# Fitting a helical minibinder to an InsH transposase domain protein

The starting design is a 64-residue minibinder that lays its first and third helices against a mostly helical surface of its target, a transposase InsH N-terminal domain-containing protein from Bacteroidota.

Target sequence: MDFVSGINRDQIVMVDFEAKVETGSWARKIDLLVEALPISELGFNNSINKKGRPRYRSQDMLKLVLYGYRKKIFSNKQLEEACRINIEVIWLLRGLRPSISKISSFKRNNCKEITRINLFFLRLIKEMNLVDGKIIDTDSFKSRVSLNYKK

Starting binder: SRQTLLEMILPLIPEDIRKIPKVKNMGKKREFERRYAEIKAEQNADKKMAMALRLFADVEEELQ

Modelled complex:
């Protein structure tokens, strides 16, 4: 009688991140929300450095912070670690690995904007189920919200 | 898409803000009503979206 076997750790394997991040996961929901936001109009600075190292997009940093809120990853050290070891974060940020100081600066410089978007995201979750990583039905959403305000 | 998000934000902001029973500051109610009208008049979709999201957040904060 044999036990269930793992793979040989010396084996080279290919990992398909797209397949490993489930439809309806927080990573997919956050990706859809953030990519639809009018980032420049919301007060995020998305200017490109003319010299020196390229900046991270505000969208990518926002995805990381919002993912942290959903998964209760609050410290900048743990967020930096998640970029290295968490498959969903690696997928969400497409392998980007911002430093602890970049994460700290982003949070500090954009506190109001991040708070607004998080409030909207929390309310959207409450009023609609974001399944399959898609925004499903605005008419159903409007009807649900209308019922909430009649009381 | 930005159009889809706008369609989700606007219903979260009551059209008759005076009917929000927990908003007691009349100055805030008038401010919110004015901003809601400005959102309806705005033609730039990105600006309209940003204005709507800001108003939503401010109304939520006032209701806490």

On binder helix 1, L5, M8, I9 and L12 cover a hydrophobic stretch that includes target F120, L124 and F141. Helix 3 runs from target P38, beside binder M49, to target R123, which forms a salt bridge with binder E60.

All structures and outcomes here are predictions, with no affinity measurements behind them. Each mutant is made from, and compared with, the best design so far, called the incumbent.

## Helix 3 and its neighbours on helix 1

What does M49F do, at a helix 3 methionine that touches only target P38?

It scores above the starting design and becomes the incumbent. F49 keeps target P38 and adds L37, L42 and F120. The ring probably fills a hydrophobic recess between the target's loop and helices more completely than methionine.

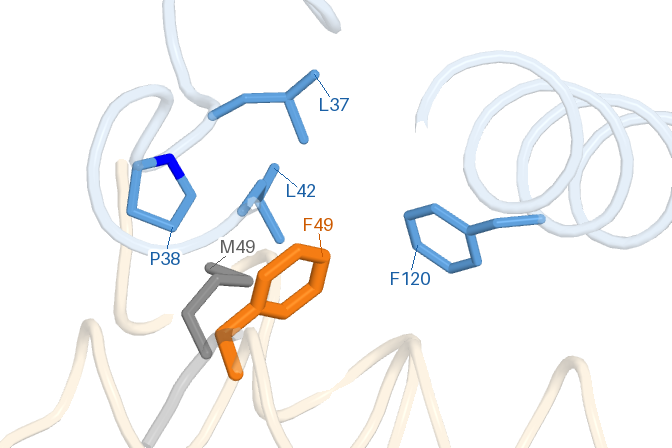
M49F beside target L37, P38, L42 and F120, with the old side chain gray, the new one orange and target residues blue. Each close-up shows one of several predicted models, with close polar atoms joined by dashes; the discussion ignores those that don't recur across predictions.

How does L12S+D46N+F49L fare, given that L12 rests on target F120, R123 and V145, D46 on target P38 and E41, and F49 in the recess?

This mutant scores far below the incumbent. S12 has no lasting contact, while N46 and L49 reach only target P38. Shrinking two hydrophobic side chains is a likely cause, though their shares cannot be separated.

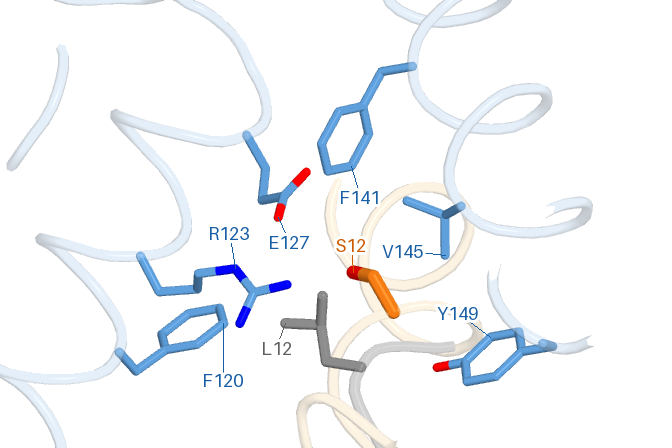
L12S with target F120, R123, F141 and V145.

What about E7N+K47E+L53M, where E7 lies against target T138 and K142, K47 against target E41, and L53 among target L42, R116, I117 and F120?

It underperforms badly in silico, and the binder cannot be placed reliably. A new negative charge near target E41 or a poorer fit at position 53 could contribute, but there are no dependable contacts to check.

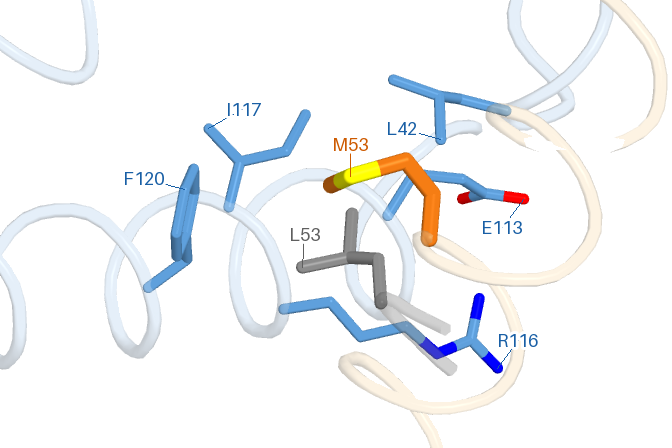
L53M, overlaid on the earlier design's pose, with target L42, R116, I117 and F120.

How does L12V+F56Y+A57L compare? L12 meets target F120, R123 and V145, F56 covers target L119, F120 and R123, and A57 faces target R116.

The mutant scores far lower, with no trustworthy binding arrangement. Perhaps the closely packed face of helix 3 cannot take extra bulk, or valine suits helix 1 poorly.

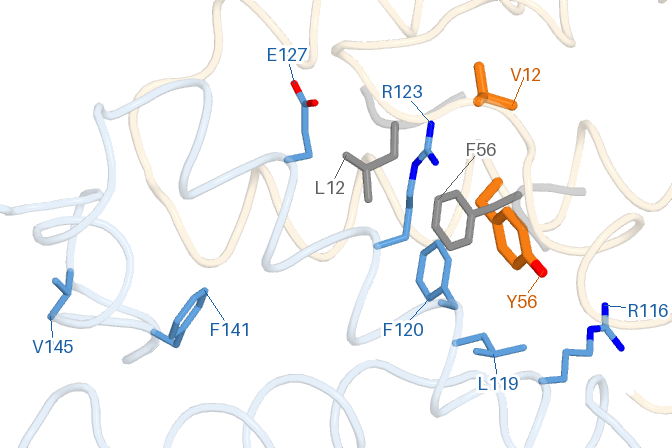
F56Y and L12V with target L119, F120, R123 and V145.

What follows from R54E, when the arginine hydrogen-bonds to the backbone of target E41 but also sits against the like-charged target R116?

It scores below the incumbent. The binder adopts a different pose, in which E54 forms a salt bridge with target K72. The backbone hydrogen bond may have helped hold this incumbent in position.

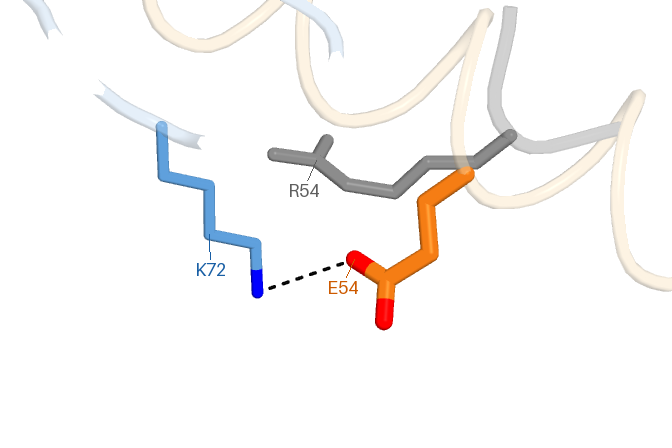
R54E and target K72, with the old binder overlaid on the new pose.

What happens with P11F+F49M+R54F, where P11 touches target V145, F49 fills the recess, and R54 reaches target E41 and R116?

The combination underperforms by a wide margin in silico. F11 spreads over target F141, K142 and V145, and F54 meets target L42 and R116, but M49 retains only target P38. The added aromatic packing apparently fails to offset the costs, which may include the lost hydrogen bond.

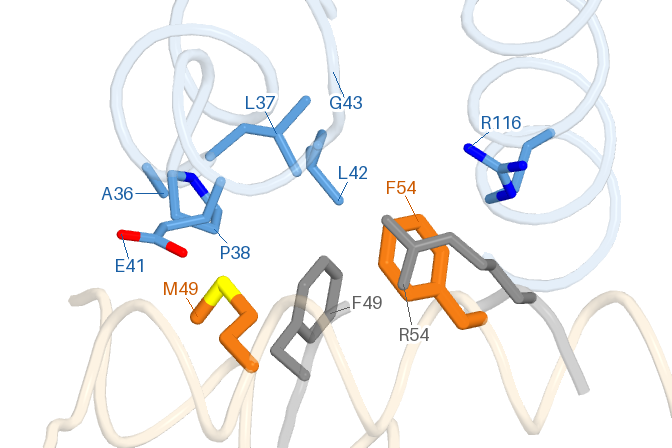
F49M and R54F with target L37, P38, E41, L42 and R116.

How does L53F+F56Y+A57E turn out, at three helix 3 residues that together cover target L42, R116, I117, L119, F120 and R123?

It scores far below the incumbent, and its placement is uncertain. Crowding is plausible because all three side chains grow. Both mutants containing F56Y fare poorly, but neither isolates it.

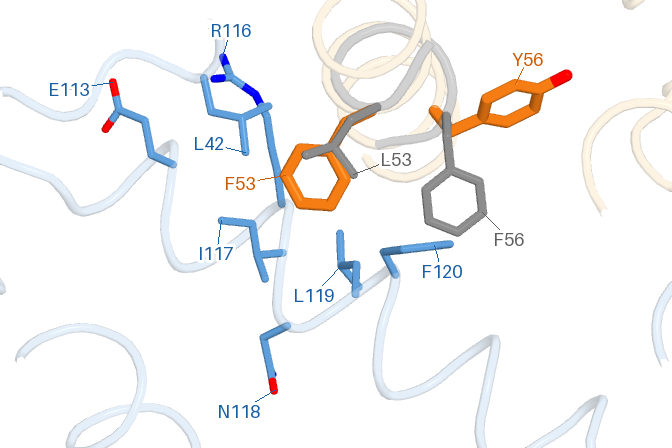
L53F and F56Y, overlaid on the earlier design's pose, with target L42, R116, I117, L119 and F120.

## Along helix 1 and across to the P38 loop

Does L10A matter, when L10 makes no persistent contact with the target?

The mutant scores far lower. A10 makes none either, yet binder R2, L53 and F56 lose their respective contacts with target P38, L42 and F120. The leucine may support the binder's own fold, and through it the interface.

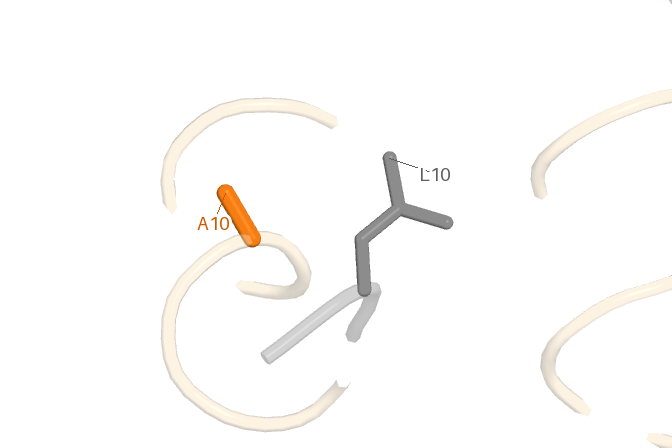
L10A, with the old binder overlaid on the new pose and no target residue near enough to draw.

What does M8Y do where methionine nestles against target L124, I136 and F141?

It underperforms the incumbent in silico. Y8 keeps target L124 and F141 and trades I136 for V145, while binder L5 leaves target L37. In this setting, the rigid ring may nudge helix 1 out of place.

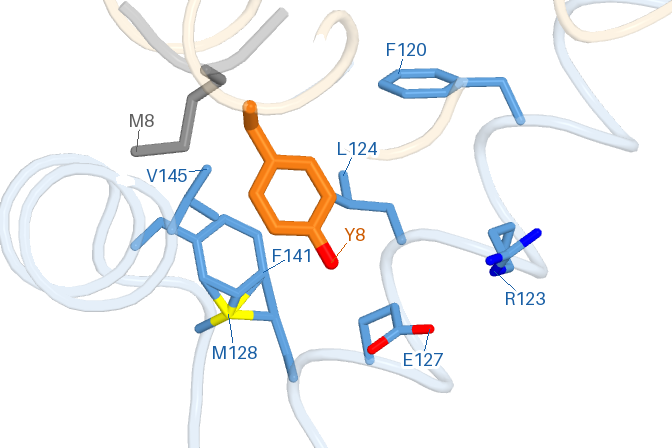
M8Y with target L124, M128, F141 and V145.

What about P11F alone, replacing the proline that leans on target V145?

It scores far below the incumbent. F11 still touches only target V145, and binder L5 loses target L37. These small differences do not explain so large a drop.

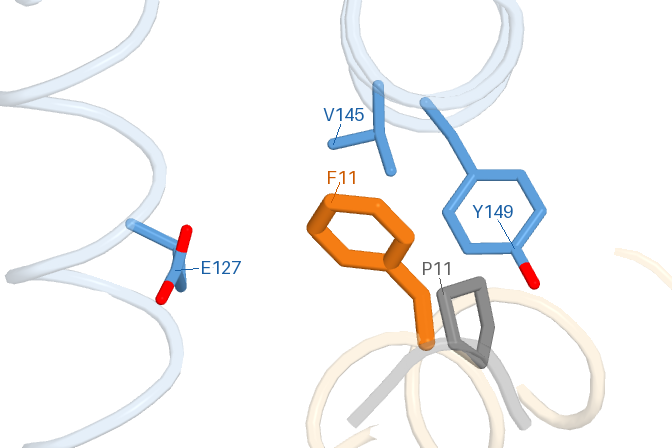
P11F with target E127, V145 and Y149, the old binder overlaid on the new pose.

How does R2M+F49W+F56L fare? R2 hydrogen-bonds to the backbone of target A36 and touches P38, F49 occupies the recess, and F56 lies over target L119, F120 and R123.

In silico it underperforms severely, leaving no credible pose. Methionine cannot make arginine's side-chain hydrogen bonds, tryptophan may overfill the recess, and leucine offers less surface than phenylalanine. Any of these could be responsible.

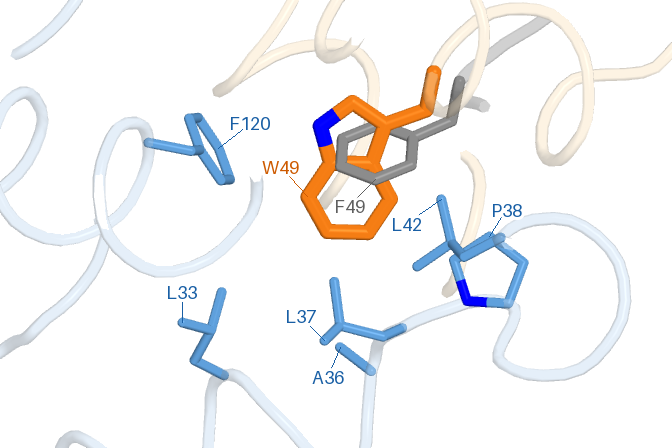
F49W, overlaid on the earlier design's pose, with target L37, P38, L42 and F120.

What is the effect of M8S on the methionine's site among target L124, I136 and F141?

The mutant scores much lower. S8 holds no stable contact, the binder shifts, and binder L5 and L12 both come away from target F120. A small polar side chain probably leaves this hydrophobic patch unfilled.

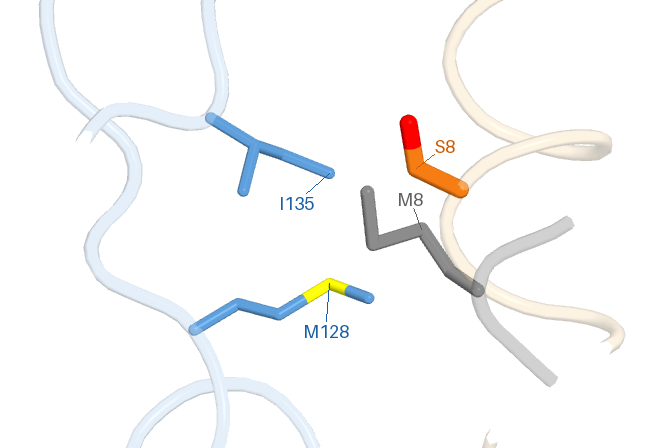
M8S with target M128 and I135, the old binder overlaid on the new pose.

How does M8Y+P14A+E15Y compare, given that M8 contacts target L124, I136 and F141, P14 only grazes target Y149, and E15 has no regular partner?

It outperforms the incumbent in silico, so all three replacements are carried forward with F49. Y8 sits against target L124, M128 and F141, A14 makes no lasting contact, and Y15 reaches target N148 and Y149. Binder D16 also pairs with target R123, although that bridge appears in losing mutants too.

Since M8Y alone scores lower, the gain seems to need one or both of its companions. Y15 extends the interface, and removing the proline may let the backbone adjust, but neither is tested alone.

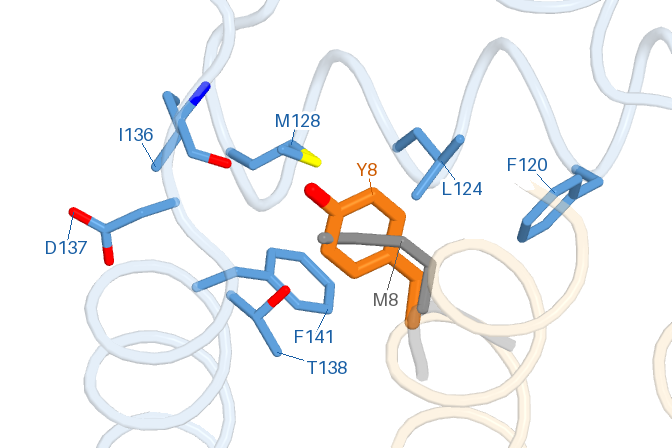
M8Y with target F120, L124, M128 and F141.

## The margins of the interface

What does L10A do in this incumbent, where L10 again lacks a steady target partner?

It scores below the incumbent. A10 gains no contact, and the interface offers no explanation. A role for leucine within the binder would fit both tests.

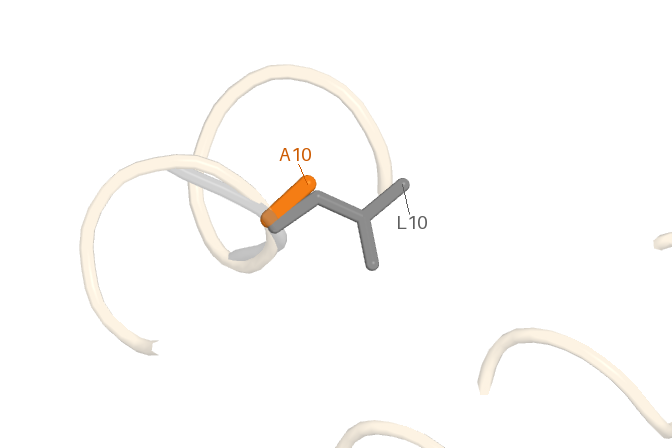
L10A, shown with the old binder laid over the new pose and no target residue within drawing range.

And how does P11F fare here, with the proline still against target V145?

The mutant scores about level with the incumbent, which stays. F11 now covers target F141, K142 and V145, but binder R2 and L5 lose packing around target A36, L37 and P38. Gains in one part of helix 1 may cancel losses in another.

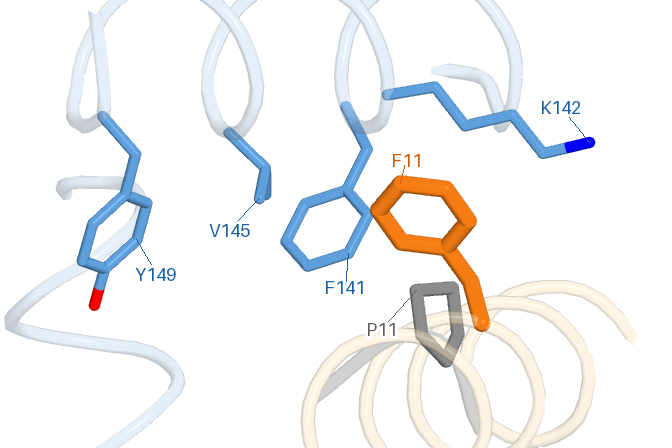
P11F with target F141, K142, V145 and Y149.

What comes of S1W, at an N-terminal serine that just brushes target A36?

It underperforms heavily in silico. W1 rests on target A36 and hydrogen-bonds to the backbone of L32, while binder L5 loses target A36 and L37, and binder Y8 loses target L124. The bulky ring seems to win its contacts by displacing helix 1.

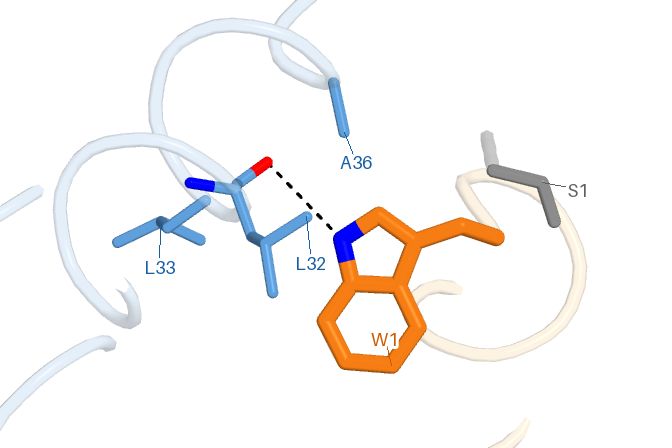
S1W with target L32, L33 and A36.

How does R54E compare now that the arginine touches target R116 without bonding to the backbone of target E41?

It scores roughly the same and is not kept. E54 forms a salt bridge with target R116, perhaps too exposed to water to add much. Having no backbone hydrogen bond to lose could explain why the replacement is tolerated here.

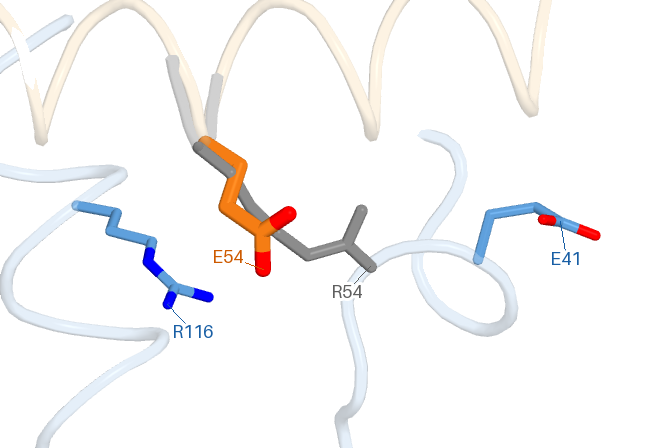
R54E with target E41 and R116.

## The whole interface

The best design carries M8Y+P14A+E15Y+M49F. It scores far above the start, and its interface is predicted with confidence.

Its sequence: SRQTLLEYILPLIAYDIRKIPKVKNMGKKREFERRYAEIKAEQNADKKFAMALRLFADVEEELQ

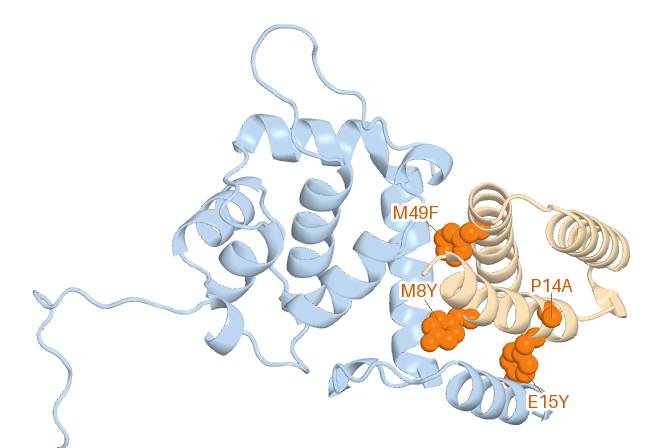
The whole final complex, with the target pale blue, the binder pale orange and side chains that differ from the start as orange spheres.

On helix 3, the predictions favor phenylalanine at binder position 49, against target L37, P38, L42 and F120. Binder L53, F56 and the small A57 continue that hydrophobic face, though they are only ever replaced in combinations. Polar contacts border the modelled interface: binder R2 with the backbone of target A36, binder E7 with target K142, and binder D16 and E60 with target R123.

On helix 1, they favor a large, mostly hydrophobic residue at position 8, against target L124 and F141. Tyrosine succeeds there when accompanied by A14 and Y15, which reaches target N148 and Y149. Leucine is preferred to alanine at position 10, despite having no steady target contact.

The predictions argue against serine at position 8, tryptophan at the N-terminus, and enlarging several central helix 3 residues at once. Phenylalanine at 11 and glutamate at 54 are neutral at best, so an added contact is worth judging by what the rest of the binder gives up to make it.